Antibody mutations against a Pelotomaculum helix-turn-helix domain protein

Target, a helix-turn-helix domain protein from unclassified Pelotomaculum: MPERAILKKHREKLGLTQQQVADIASINIRQYQRFESGERRISGTSFRIGAAIADILELDVHELVYNHTVEAYLKEKKEMERLKNQSEEE

Starting antibody Fv, numbered sequentially along each chain: VH: QVQLVQSGAEVKKPGASVKVSCKASGYTFTSHYMHWVRQAPGQGLEWMGEIRPKAGTTNYNEKFKSRVTMTRDTSTSTVYMELSSLRSEDTAVYYCAREDDDIYLDLWGQGTTVTVSS VL: DIQMTQSPSSLSASVGDRVTITCRASQGNNNQVAWYQQKPGKAPKLLIYSNSNLYTGVPSRFSGSGSGTDFTFTISSLQPEDIATYYCQQFSSRTATFGQGTKLEIK

A model of the two together, with the target as the first chain:
Amino acid sequence: MPERAILKKHREKLGLTQQQVADIASINIRQYQRFESGERRISGTSFRIGAAIADILELDVHELVYNHTVEAYLKEKKEMERLKNQSEEE
Amino acid sequence: QVQLVQSGAEVKKPGASVKVSCKASGYTFTSHYMHWVRQAPGQGLEWMGEIRPKAGTTNYNEKFKSRVTMTRDTSTSTVYMELSSLRSEDTAVYYCAREDDDIYLDLWGQGTTVTVSS
Amino acid sequence: DIQMTQSPSSLSASVGDRVTITCRASQGNNNQVAWYQQKPGKAPKLLIYSNSNLYTGVPSRFSGSGSGTDFTFTISSLQPEDIATYYCQQFSSRTATFGQGTKLEIK
């Protein structure tokens, strides 16, 4: 599900208008509407704005800013640490 | 450097059209809305409209909607504003300005003087 | 559309004075107001964004405050180089609106 659709789904589930989300996040409605249209990604805004939107919409900020490359690195790093610890115990 | 450079001054007769260019450099052209703002002699700033360079989509001030056209060329990182059916009250300095993601105009062109006289 | 009413239209002050300019939005939504300085013959220059944030490189004597419909721009100690016209500006969903401007002169 694209980020814009996740934002819209959660906002509507909470019964909030786009203006209400913008007001609570202390941003202009123009900024918020660009996230829901897909013109802008949450990962491209300041941390303050991204965290605020995630909190308001009851979303995990990590799910919103997910990065496949970082996830793959962390998964490989954990595997290498597991193998290192196994070798040292032997 | 990051800059907006506009085309030179224009002198036009009533009823003519003018096309002003604004070339962006030093940043990702398609990532920012571009605005046009004019200023008649001794007057304040008047917003004319905006263009999203990535899509070429526009929003115009209703005052100018029937006479203004904004376009862009992504290969040259240039936006254009064309105003038709010129009148003497269109005499002004025309500015292009870049919108930052946080909703303000942080970079302005040097301005283009358009003089409409008979 | 949201209208921005700026006051005063002009003022004179002495070097070292505290200068205050106000802007009122016609509607009480979450306005994000920017303030610009324009010196004669030059393009406008951004000073304050999002009501109160100082833009990079702008001297700390400039500040902004306000929310809702009422916004204030302040120069804490006026300097000779501050002679200019000052504008407030707000974005709506599809439009932008400038205040009428305030011409600041030094006595």
């Amino acid at each position: 599900m694209p980020e814009r659709a996740i934002l819209k789904k959660h906002r509507e589930k909470l019964g909030l208008t786009q203006q209400q989300v913008a007001d609570i996040a202390s941003i202009n409605i123009r900024q918020y509407q660009r996230f829901e249209s897909g013109e802008r990604r949450i990962s491209g805004t300041s941390f303050r704005i991204g965290a605020a939107i995630a909190d308001i919409l009851e979303l995990d900020v990590h799910e919103l800013v997910y990065n496949h490359t970082v996830e793959a690195y962390l998964k490989e790093k954990k595997e290498m640490e597991r193998l290192k610890n196994q070798s040292e115990e032997e | 450097q990051v800059q907006l450079v506009q085309s030179g001054a224009e002198v036009k007769k009533p009823g003519a059209s003018v096309k002003v260019s604004c070339k962006a450099s030093g940043y990702t052209f398609t990532s920012h809305y571009m605005h046009w703002v004019r200023q008649a002699p001794g007057q304040g700033l008047e917003w004319m409209g905006e263009i999203r360079p990535k899509a070429g989509t526009t929003n115009y001030n209703e005052k100018f909607k029937s006479r203004v056209t904004m376009t862009r060329d992504t290969s040259t990182s240039t936006v254009y504003m064309e105003l038709s059916s010129l009148r003497s009250e269109d005499t002004a300095v025309y500015y292009c300005a870049r919108e930052d993601d946080d909703i303000y105009l942080d970079l302005w062109g040097q301005g283009t003087t358009v003089t409409v006289s008979s | 559309d949201i209208q921005m009413t700026q006051s005063p239209s002009s003022l004179s002050a002495s070097v070292g004075d505290r200068v205050t300019i106000t802007c009122r939005a016609s509607q009480g939504n979450n306005n994000q107001v920017a303030w610009y300085q324009q010196k004669p013959g030059k393009a406008p220059k951004l000073l304050i964004y999002s009501n109160s944030n100082l833009y990079t490189g702008v001297p700390s004597r400039f500040s902004g405050s306000g929310s809702g419909t009422d916004f204030t721009f302040t120069i804490s100690s006026l300097q000779p180089e501050d002679i200019a016209t000052y504008y407030c500006q707000q974005f709506s969903s599809r439009t932008a609106t400038f205040g009428q401007g305030t011409k600041l002169e030094i006595k």

All structures and binding changes here are computed predictions, not experimental observations.

Round 1. Suppose someone swapped in VH Y104D + VL N30S. Y104, in CDR-H3, has no steady target contact; N30, in CDR-L1, rests against target D23 and hydrogen-bonds to the target I27 backbone. Would that be an upgrade for binding? Result: Yes, a predicted upgrade, and both mutations carry forward. D104 grazes target N28, while S30 hydrogen-bonds to target D23 and Q19. VH D102 gains a salt bridge to target R40, though some other contacts disappear. The smaller residues may let the loops settle differently.

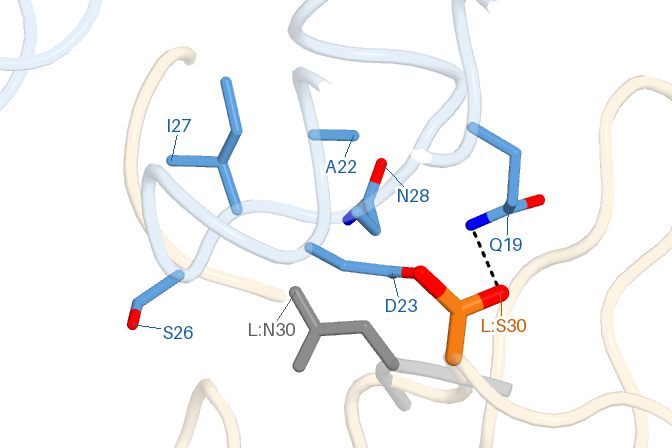
VL N30S near target Q19, D23 and I27, with the old side chain gray, the new one orange and target residues blue. Only one of the repeated predictions is pictured each time, with dashes for its possible hydrogen bonds; the text follows the consensus of the predictions, so the two can differ.

Round 2. Assume VH Y33L + R52K were introduced. Y33, in CDR-H1, lies against target R34 and E39 and hydrogen-bonds to E39, which also forms a salt bridge with R52 in CDR-H2. Is binding predicted to drop? Result: Yes, sharply, with no reliable model of the complex. Leucine lacks tyrosine's ring and hydroxyl, and lysine may not reproduce arginine's hydrogen-bonding geometry.

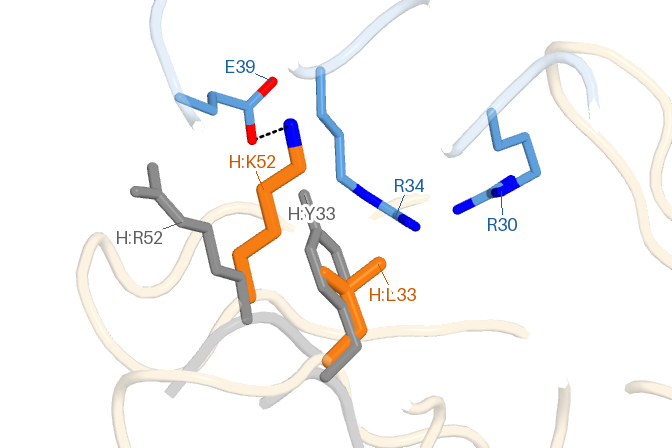
VH Y33L + R52K near target R30, R34 and E39.

Round 3. In VH D101W + VL S30Y, D101 touches target R40 and makes backbone hydrogen bonds with it and Q31; S30 bonds to target Q19 and D23. Does this variant retain, exceed or fall short of the binding of the best design so far? Result: It is predicted to fall far short, and its placement is uncertain. Either large ring could crowd a close polar contact.

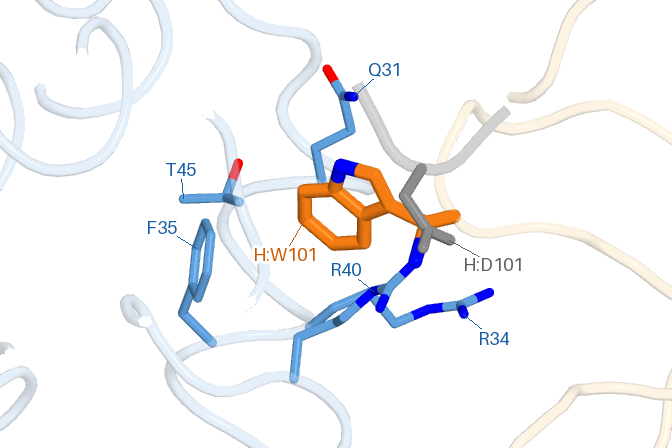
VH D101W near target Q31, R34 and R40.

Round 4. Suppose someone tried VH D101P + VL N51T. D101 has those same contacts with target Q31 and R40, while N51, in CDR-L2, has no lasting ones. Would binding improve? Result: Yes, it is predicted to, and both mutations are kept. P101 preserves the backbone bonds and packing, and T51 stays clear of the target. Contacts do not explain the gain, though proline may stiffen CDR-H3 in a useful shape.

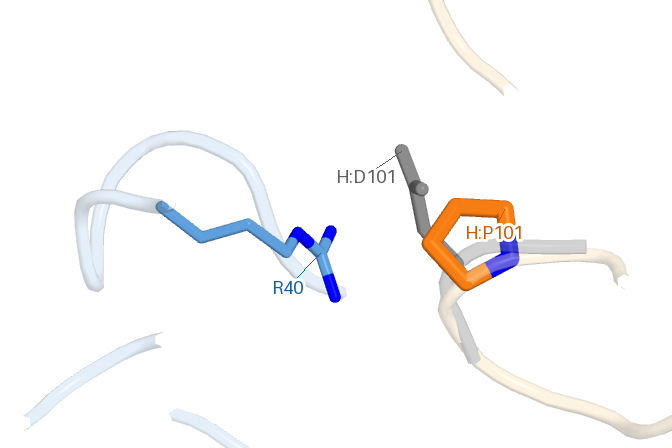
VH D101P beside target R40.

Round 5. Assume VH D102S + VL S30D were introduced. D102 pairs with target R40, hydrogen-bonds to Q31, T45 and S46, and touches I49; S30 bonds to target Q19 and D23. Is binding predicted to drop? Result: Yes, steeply, leaving no trustworthy bound structure. S102 cannot form the salt bridge, and D30 may be repelled by target D23.

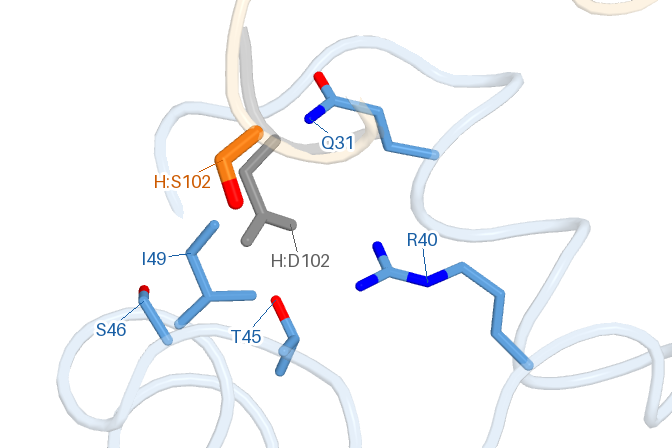
VH D102S overlaid on the earlier pose, near target R40, T45 and S46.

Round 6. VH Y33R + I103Y replaces the tyrosine against target R34 and E39 and an isoleucine that brushes target N28 and Q31. Does it match, beat or trail the best design so far? Result: Its predicted binding trails badly, with no dependable pose. R33 would bring positive charge near target R30 and R34, and Y103 may be too bulky.

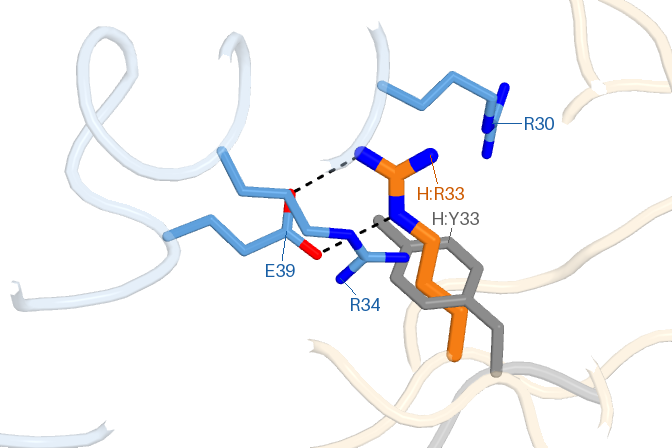
VH Y33R near target R30, R34 and E39.

Round 7. Suppose someone swapped in VL N31D + F91L. N31 lightly touches target Q19 and D23, and F91, in CDR-L3, lies against target N28 and R30. Would that be an upgrade? Result: No, a large predicted downgrade, and the binding position is unresolved. D31 may repel target D23, while leucine gives up a flat aromatic surface suited to packing against arginine.

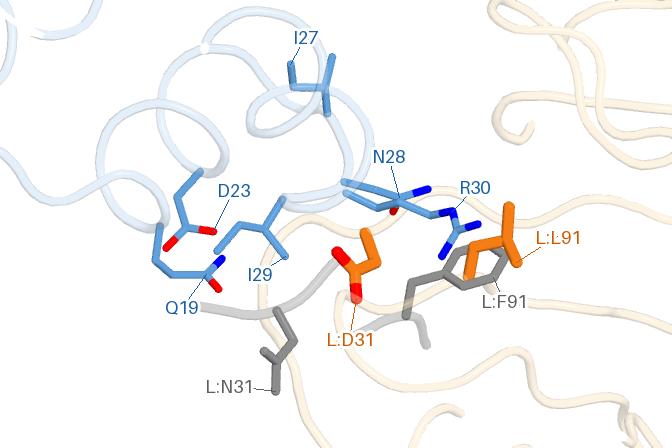
VL N31D + F91L near target Q19, D23, N28 and R30.

Round 8. Assume VH I103L + VL S30D were introduced, where I103 skims target N28 and Q31 and S30 bonds to target Q19 and D23. Is binding predicted to weaken? Result: Yes, greatly, and no convincing complex emerges. S30D has now appeared in two heavy losses, which fits repulsion from target D23, but it is never tested alone.

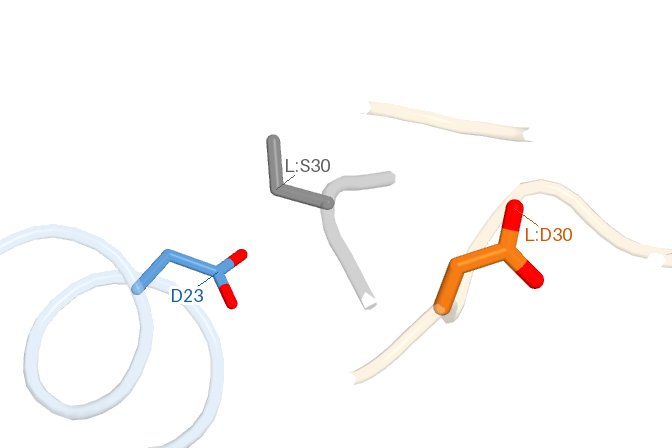
VL S30D overlaid on the earlier pose, beside target D23.

Round 9. In VL N53L + F91W, N53 of CDR-L2 has no stable target contact and F91 presses on target N28 and R30. Does the variant retain, exceed or fall short of the binding of the best design so far? Result: It exceeds it in the prediction, and both mutations carry forward. W91 keeps that packing, L53 grazes target R48, and VH I103 gains a backbone hydrogen bond with target Q31. The broader ring may cover target R30 better, although L53 could also contribute.

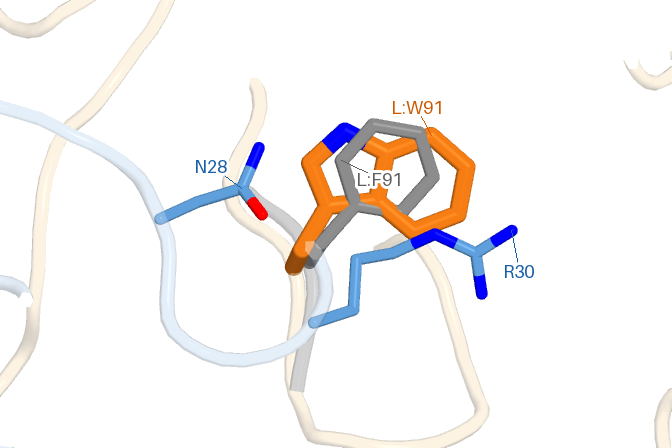
VL F91W beside target N28 and R30.

Round 10. Suppose someone tried VH E50D + D102Y. E50, in CDR-H2, forms a salt bridge with target R30; D102 engages target R40, T45, S46 and I49. Would binding improve? Result: No, it is predicted to be far worse, with no credible pose. The shorter D50 may not reach target R30, and Y102 replaces a compact charge with a bulky neutral ring.

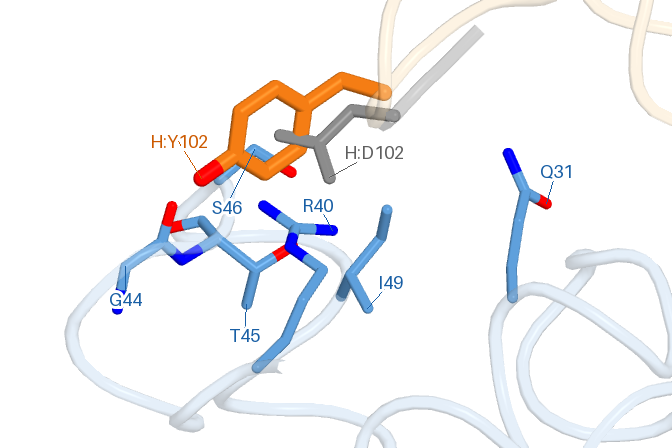
VH D102Y overlaid on the earlier pose, near target R40, T45, S46 and I49.

Round 11. Assume VL S50A + S93R were introduced. S50, in CDR-L2, hydrogen-bonds to the target S26 backbone, and S93, in CDR-L3, to target Q33. Is binding predicted to drop? Result: Yes, though less severely than in the earlier losses. A50 only brushes target S26, and R93 makes glancing contact with target I29, R30 and Q33. Losing both hydroxyl hydrogen bonds is the likely cost.

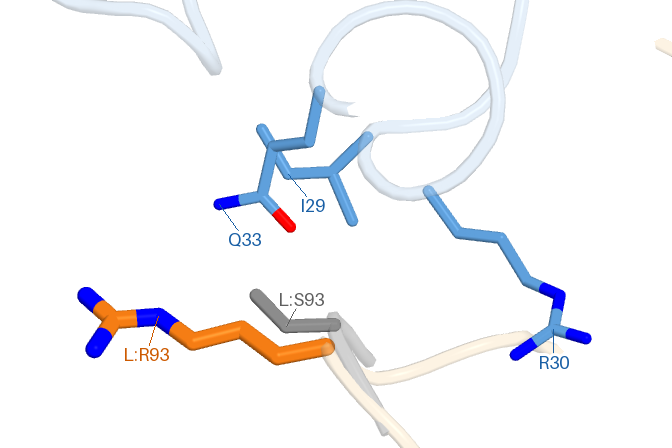
VL S93R near target I29, R30 and Q33.

Round 12. VH E99W + I103N alters CDR-H3, where E99 forms salt bridges with target R30 and R34 and the I103 backbone bonds to target Q31. Does it match, beat or trail the best design so far? Result: It trails far behind in predicted binding and cannot be placed reliably. Tryptophan cannot balance the two arginines' charge, a plausible cause, though N103 may share the blame.

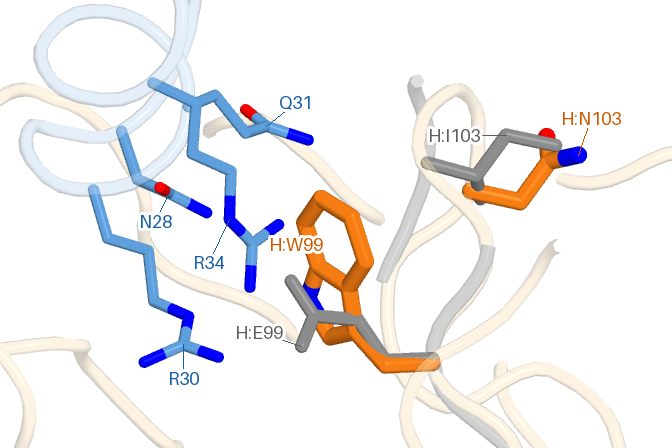
VH E99W + I103N overlaid on the earlier pose, near target R30, Q31 and R34.

Round 13. Suppose someone swapped in VH D102A + VL S93I. D102 holds target R40, T45 and S46, and S93 bonds to target Q33. Would that be an upgrade? Result: No, a major predicted downgrade, without a well-defined complex. Neither new side chain can hydrogen-bond. Every replacement of D102 removes its charge and fares badly, although each has a companion mutation.

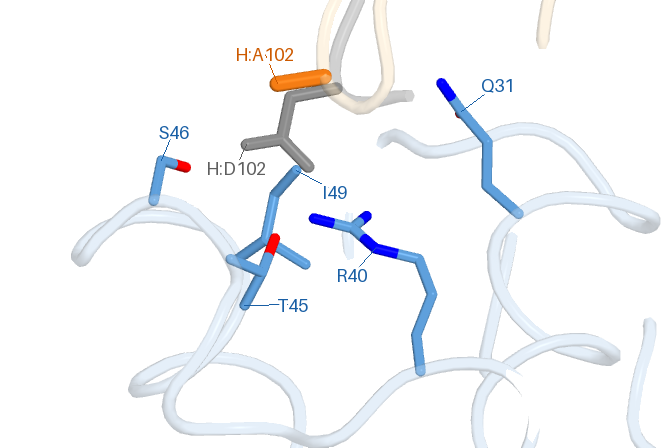
VH D102A overlaid on the earlier pose, near target R40, T45 and S46.

Round 14. Assume VH Y33Q + D104T were introduced. Y33 contacts target R34 and E39, while D104 just reaches target N28. Is binding predicted to fall? Result: Yes, by a wide margin. Q33 of VH hydrogen-bonds to target Q31 instead, and T104 has no steady contact. VH R52 loses its packing on target E39, and VH P101 and I103 each lose a backbone bond. Tyrosine's ring may brace this patch in a way leucine, arginine and glutamine cannot.

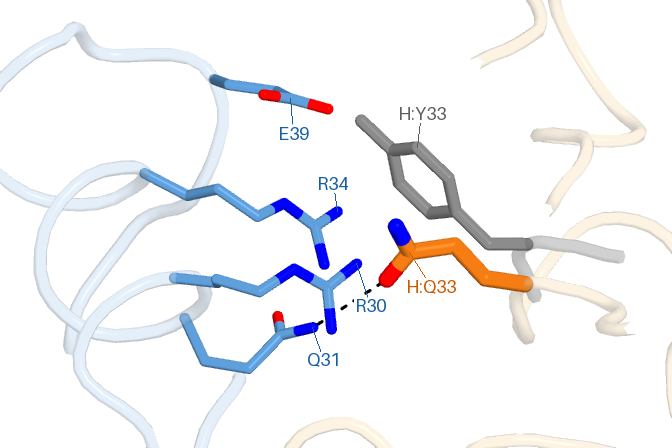
VH Y33Q near target Q31, R34 and E39.

Round 15. In VH H35L + P101S, H35 barely reaches target R30, and P101 has backbone bonds with target Q31 and R40. Does the variant retain, exceed or fall short of the binding of the best design so far? Result: It is predicted to fall far short. L35 leaves the interface and VH I103 loses its bond to target Q31, but S101 keeps proline's contacts and new ones form with target R30 and Q19. Contacts explain little here; a looser loop or disturbed packing around VH position 35 may be responsible.

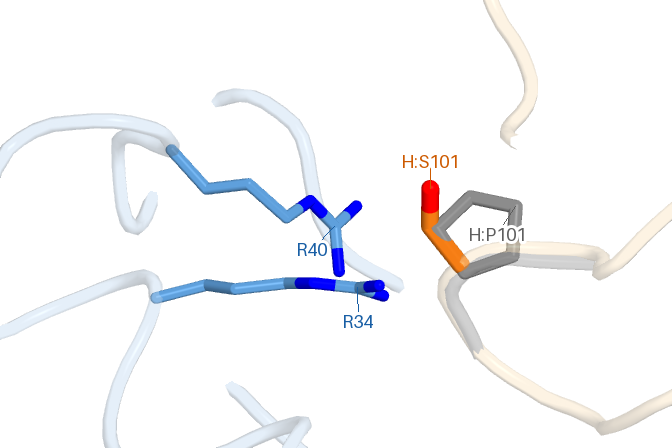
VH P101S near target R34 and R40.

The best design overall comes from round 9 and carries VH D101P + Y104D and VL N30S + N51T + N53L + F91W. It has a confidently modelled interface and far better predicted binding than the start.

Final sequence: VH: QVQLVQSGAEVKKPGASVKVSCKASGYTFTSHYMHWVRQAPGQGLEWMGEIRPKAGTTNYNEKFKSRVTMTRDTSTSTVYMELSSLRSEDTAVYYCAREDPDIDLDLWGQGTTVTVSS VL: DIQMTQSPSSLSASVGDRVTITCRASQGNSNQVAWYQQKPGKAPKLLIYSTSLLYTGVPSRFSGSGSGTDFTFTISSLQPEDIATYYCQQWSSRTATFGQGTKLEIK

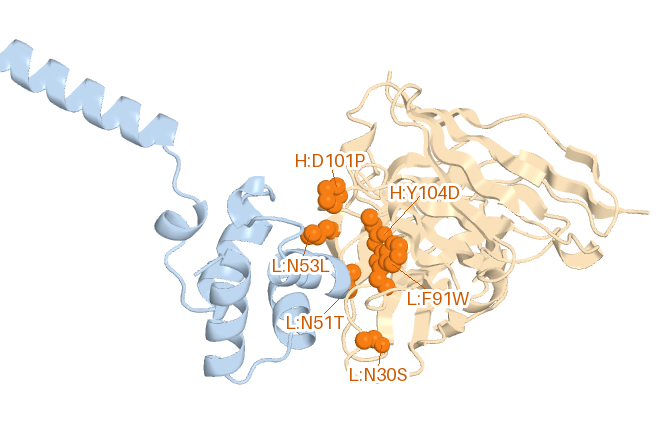
The final complex, with the target pale blue, the binder pale orange and side chains that differ from the start as orange spheres.

What does this target want from a binder? The predictions favor acidic side chains facing its arginines: VH E50 for target R30, VH E99 for R30 and R34, and VH D102 for R40 and the T45–S46 loop. They favor aromatic packing from VH Y33 on target R34 and E39 and from VL W91 on target N28 and R30, with VH R52 balancing target E39.

Proline suits VH 101, where the hydrogen bonds come from the backbone. Small hydroxyl side chains suit VL 50 and 93, facing target S26 and Q33, while neutral polar VL N31 and Q32 meet target Q19 and D23.

The predictions disfavor removing or shortening the key acids, replacing VH Y33, placing negative charge near target D23, and adding bulky rings at VH 101–103. Because all mutations come in pairs, these preferences for individual positions remain inferences.